User: What surface does this minibinder cover on the MPN domain of UPF0758 protein Ping_0056 from Psychromonas ingrahamii?

Target: ALTSAAQTKAFLIAKMHNLPYEVFAAILLDTQHRIIRFHEFFFGSIDCATVHPRIIAQKVLSENAAAIILVHNHPSGDPSASEADKMITQKIVSALQLIDVRVLDHLVVGHKKCTSFAENGWI

Starting binder: MSRAERHRIARAIAEEYFDRRRRHRALEDARFEPEIEEDPDGVLVLYEIDGNEVDLLVDDRRLRRRAAQ

Structure prediction before any mutation:
């Protein structure tokens, strides 16, 4: 419920807010939305050329995930989502939809705060 | 670039990442050796730390940039 969503945001902020690079990661979830694992996929500049939906799809299938929550950080501390972030998210949503894996949210982690795509209506 | 050189560069990049994240000590203390695999888009560097898997793709663009120093 709400406490669980708040706990997830706090966990991700604590884990990622001070990272010196952009890291693109996900929380993999089972059919009951229990956490399977946290997994880091890509690091450095995050854009359509460096984010590979194939790698995400491989991992979700191998772990039998039914859903995921995407997350990446901005070392600047600014949690604002860029247009590139929105484009990348839609690509991943489209790719995972074909294999029946739901993208529940995408969180952009900044300095002690994050921006939720779902809360902004971008997913 | 040879497979061996690709793997060496990818490992170095991944180690820099972990060093900056203050996980370098845990890797050194555990004497952890990552698994390194070729991937169609680059090189995968695979760690398992405290039961958590960390699979980092170092893509071909990153590999080429480092090699051209």
């Amino acid at each position: 419920a709400l406490t669980s969503a708040a706990q997830t945001k706090a966990f991700l902020i604590a884990k990622m807010h001070n990272l010196p690079y952009e890291v693109f990661a996900a929380i993999l979830l089972d059919t009951q939305h229990r956490i399977i694992r946290f997994h880091e996929f890509f690091f450095g500049s995050i854009d359509c050329a460096t984010v590979h939906p194939r790698i995400i799809a491989q991992k979700v299938l191998s772990e039998n995930a039914a859903a995921i929550i995407l997350v990446h950080n901005h070392p600047s501390g600014d949690p604002s989502a860029s247009e590139a972030d929105k484009m990348i998210t839609q690509k991943i949503v489209s790719a995972l939809q074909l294999i029946d894996v739901r993208v529940l949210d995408h969180l952009v982690v900044g300095h002690k705060k994050c921006t939720s795509f779902a809360e902004n209506g971008w997913i | 670039m040879s497979r061996a050189e690709r793997h060496r560069i990818a490992r170095a990049i991944a180690e820099e990442y972990f060093d900056r994240r203050r996980r370098h000590r845990a890797l050194e203390d555990a004497r952890f050796e990552p698994e390194i695999e070729e991937d169609p888009d680059g090189v995968l560097v695979l760690y398992e730390i405290d039961g958590n898997e960390v699979d980092l793709l170092v893509d071909d663009r990153r590999l080429r940039r480092r090699a051209a120093q």

Advisor: It covers the target strand from R37 to F43, the loop around Y21, and a patch near H52 and R54. The binder's third strand runs along the target strand, and its first helix meets the loop. All structures and binding outcomes here are computer predictions, not measurements.

User: What does L to W at binder position 56 do?

Advisor: Predicted binding is greatly improved, making this the working design. In the third strand, leucine touches target F43, while tryptophan reaches both F42 and F43. Its broad ring probably covers this aromatic patch better.

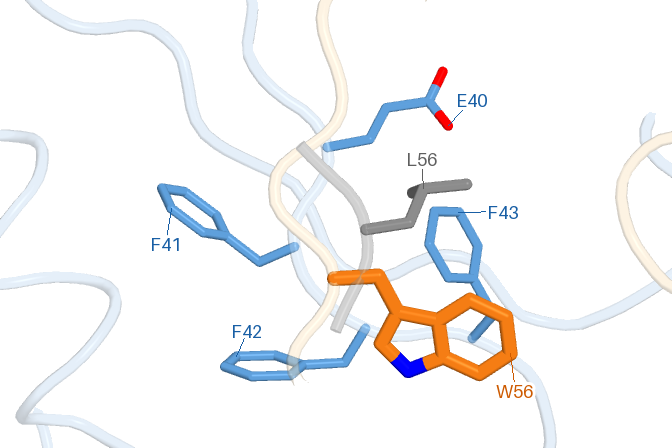
L to W at position 56 near target F42 and F43, with the old side chain gray, the new orange and target residues blue. The close-ups each come from a single predicted structure, whose polar contacts are dashed; the discussion ignores those that don't recur across predictions.

User: And R to M at position 21?

Advisor: It ranks lower. Methionine keeps the first helix against target L19 and Y21 but gives up arginine's salt bridge to target E40, suggesting that the charge matters.

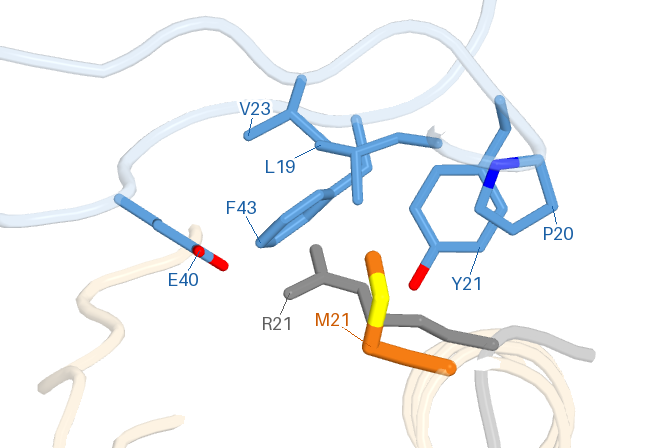
R to M at position 21, beside target L19, Y21 and E40.

User: What about Y to M at position 17?

Advisor: Predicted affinity is much lower. This helix tyrosine lies against target Y21, F43 and G44, a site that seems to suit a ring. The variant cannot be placed reliably, so its contacts are unknown.

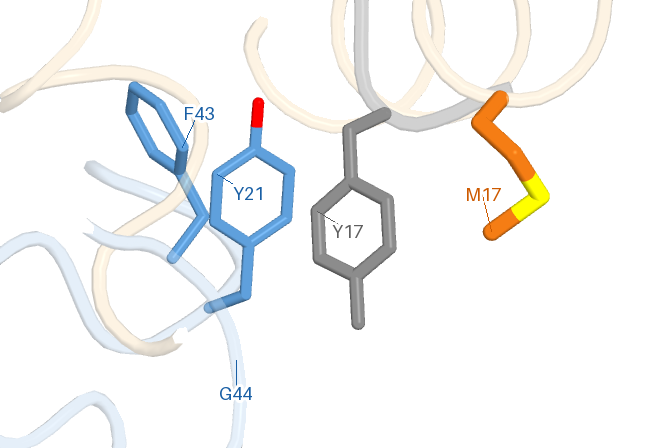
Y to M at position 17, overlaid on the earlier pose, with target Y21, F43 and G44.

User: How does R to Y at position 21 fare?

Advisor: It ranks far lower. Of arginine's partners, the ring keeps only target L19. Like methionine, it has no positive charge to offer target E40.

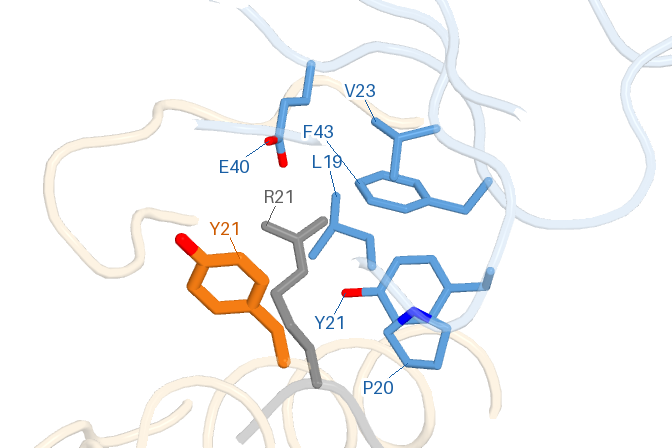
R to Y at position 21, near target L19, Y21 and E40.

User: What happens with D to S at position 55?

Advisor: This change is predicted to diminish binding sharply. Serine keeps third-strand hydrogen bonds to target H39 and E40, but loses the salt bridge to target K59 and some contact with H39. Binder N52 also loses hydrogen bonds, so the cost may be spread along the strand.

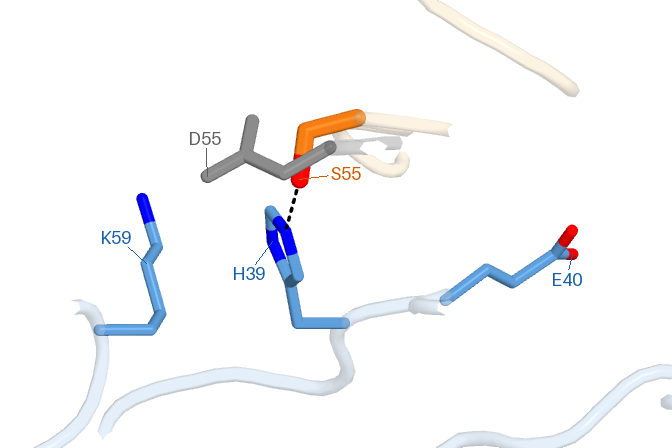
D to S at position 55, with target H39, E40 and K59.

User: And V to R at position 54?

Advisor: Predicted binding is reduced. Arginine keeps valine's contacts with target E40 and F43 and adds a salt bridge to E40, but binder R21 and N52 lose contacts. The longer side chain may crowd its neighbors.

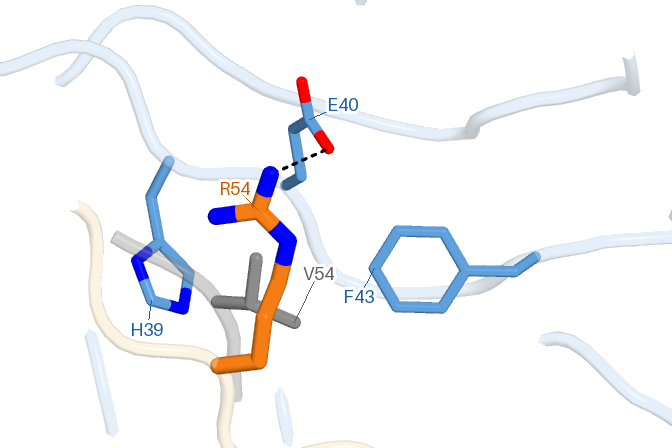
V to R at position 54, beside target E40 and F43.

User: What about R to L at position 21 with H to L at position 24?

Advisor: The pair ranks far lower. The first leucine only grazes the target loop and cannot form the salt bridge to target E40, while the second loses histidine's hydrogen bond to target N18. Either loss could contribute.

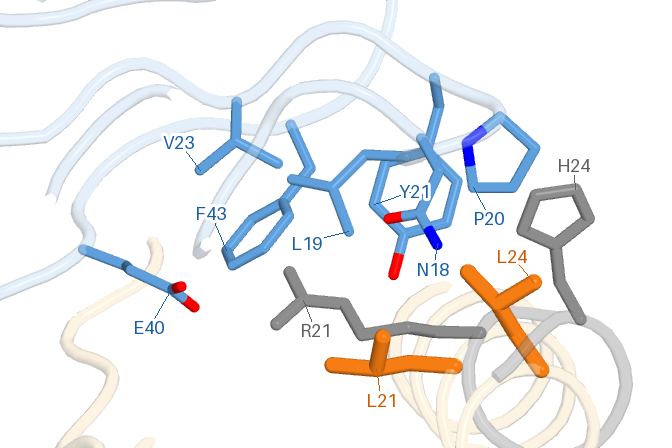
R to L at position 21 and H to L at position 24, near target N18, L19 and E40.

User: How does D to T at position 59 do?

Advisor: Predicted affinity is far lower. Aspartate, late in the third strand, skims target A49, T50 and H52, whereas threonine rests against H52. Binder D55 loses a backbone hydrogen bond to target H39, but the contacts hardly explain so large a drop.

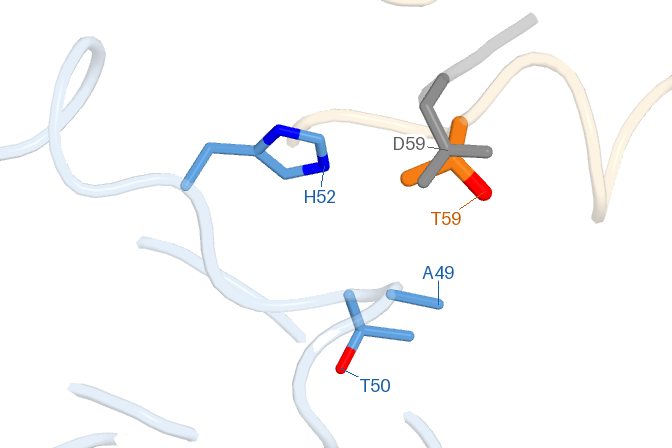
D to T at position 59, with target A49, T50 and H52.

User: And H to Y at position 24 with N to M at position 52?

Advisor: Together they are predicted to diminish binding greatly. Tyrosine stays against target N18 and P20 without histidine's hydrogen bond, and methionine forfeits the third-strand asparagine's hydrogen bonds to target K15 and E40. These polar links probably matter, though their effects cannot be separated.

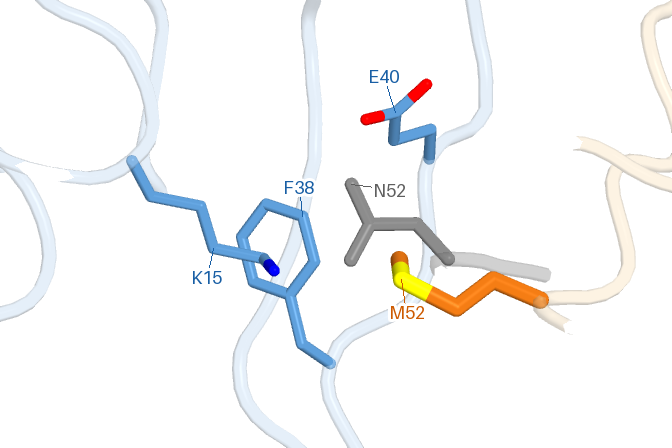
N to M at position 52, beside target K15, F38 and E40.

User: What about D to N at position 41 with L to I at position 57?

Advisor: This design ranks much lower. Neutralizing the loop aspartate removes its salt bridge to target R54, while isoleucine retains leucine's contacts with target H52 and I55. The lost charge is a plausible cause, but so is the altered branching.

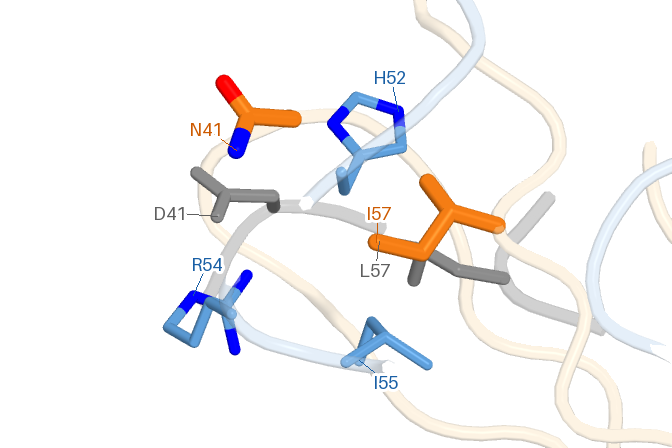
D to N at position 41 and L to I at position 57, with target H52, R54 and I55.

User: What does E to P at position 53 do?

Advisor: Predicted binding is sharply reduced. Glutamate forms a salt bridge with target R37 and pairs its backbone with target E40. The variant has no dependable pose, but proline lacks a backbone NH and probably disrupts strand pairing.

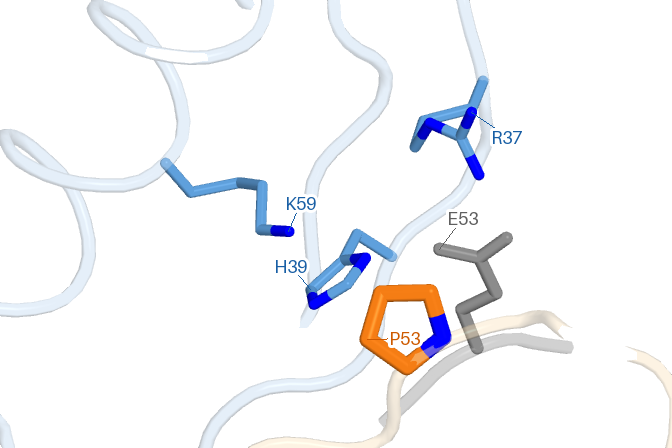
E to P at position 53, overlaid on the earlier pose, with target R37, H39 and K59.

User: And Y to F at position 47 with D to S at position 55?

Advisor: The pair is predicted to boost binding, and both join W56 in the working design. In the second strand, tyrosine only brushes target F43, whereas phenylalanine settles against it. Serine again loses the salt bridge to target K59, but now preserves the contacts with target H39. Since serine alone ranks far lower, phenylalanine makes the difference in this setting, perhaps because dropping the hydroxyl lets the rings fit closer.

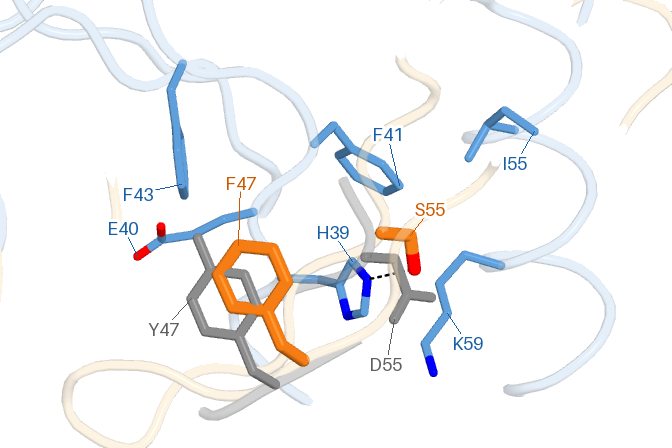
Y to F at position 47 and D to S at position 55, with target H39, F43 and K59.

User: How about R to L at position 25 with V to Y at position 54?

Advisor: It ranks far lower than the new working design. The helix arginine has only glancing contact with target K15 and L19, while valine sits against target E40 and F43. Tyrosine may be too bulky, but two changes and an uncertain pose leave the cause open.

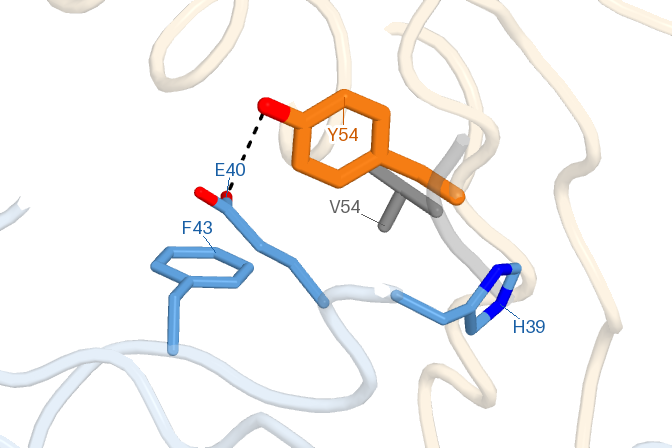
V to Y at position 54, near target H39, E40 and F43.

User: What happens with L to Q at position 57?

Advisor: Predicted affinity is much lower. Glutamine still touches target H52 and I55 and even hydrogen-bonds to H52. That bond may not repay the cost of burying a polar amide in leucine's place.

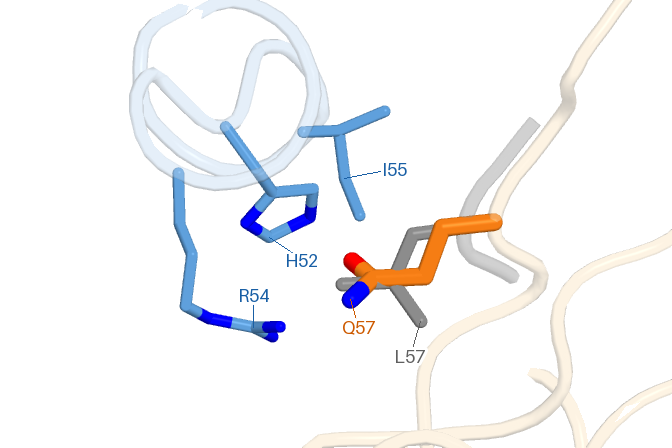
L to Q at position 57, beside target H52 and I55.

User: And R to E at position 20?

Advisor: Predicted binding is essentially unchanged, so the working design keeps arginine. Glutamate loses the hydrogen bond to target P20's backbone but lies against P20 and Y21. This helix position seems to tolerate either charge.

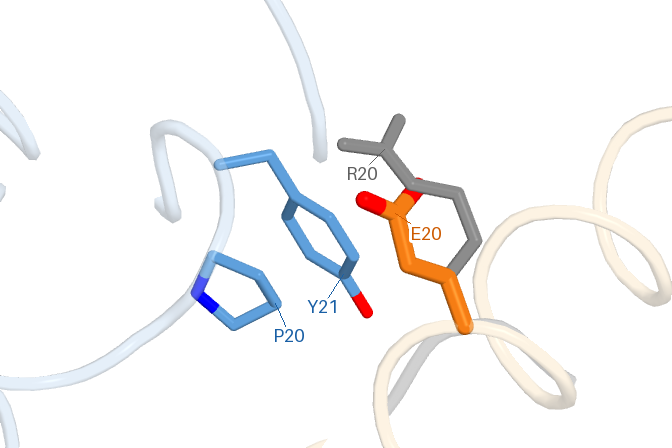
R to E at position 20, with target P20 and Y21.

User: What about L to I at position 44 with D to E at position 59?

Advisor: The design ranks far lower. In the second strand, isoleucine nearly loses leucine's contact with target I55, while glutamate reaches target T50 and hydrogen-bonds to H52. Looser packing or a poor fit of the longer acid could be responsible.

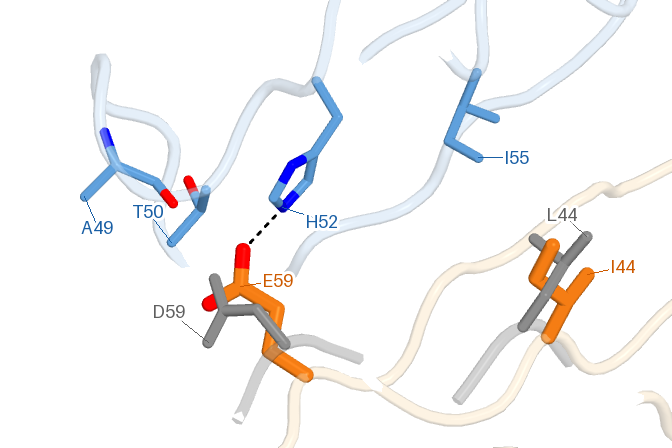
L to I at position 44 and D to E at position 59, near target T50, H52 and I55.

User: How does V to F at position 54 fare?

Advisor: Predicted binding is greatly reduced. Phenylalanine keeps valine's contact with target E40 but loses F43, and binder Y17, R21 and N52 lose contacts too. Every larger residue tried here comes with a lower rank, suggesting limited room.

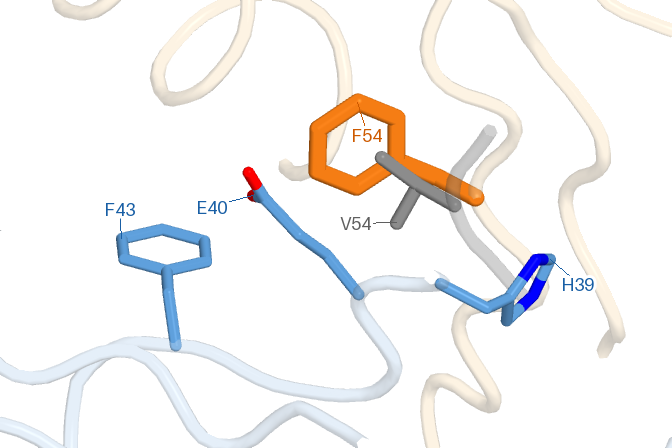
V to F at position 54, beside target H39, E40 and F43.

User: Which design ranks highest overall, and what does this target want?

Advisor: The best combines Y to F at position 47, D to S at position 55 and L to W at position 56. It ranks far higher than the start, with a confidently predicted interface.

Final binder: MSRAERHRIARAIAEEYFDRRRRHRALEDARFEPEIEEDPDGVLVLFEIDGNEVSWLVDDRRLRRRAAQ

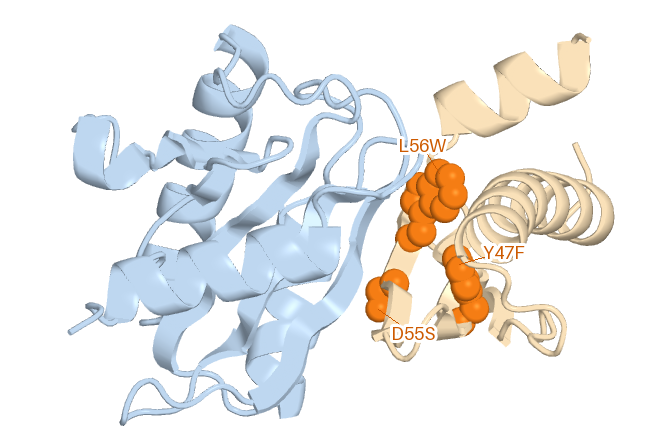
The final complex, with the target pale blue, the binder pale orange and the changed side chains as orange spheres.

The predictions favor a binder strand paired with the target backbone at E40, and aromatic binder residues Y17, F47 and W56 gathered around target F43. They also favor a compact valine at binder position 54 and leucines at 44 and 57 against target I55. Around this core, they favor matched polar partners: binder R21 and N52 for target E40, binder H24 for target N18, binder E53 for target R37, and binder D41 for target R54. Support for binder positions 24, 41, 44 and 52 comes only from paired changes, and S55 is favored only alongside F47.

They disfavor proline in the pairing strand, bulk at binder position 54, a neutral residue at 21, a polar one at 57 and threonine at 59. An added hydrogen bond or salt bridge does not by itself raise predicted affinity, so the side chain's size and character should also suit its site.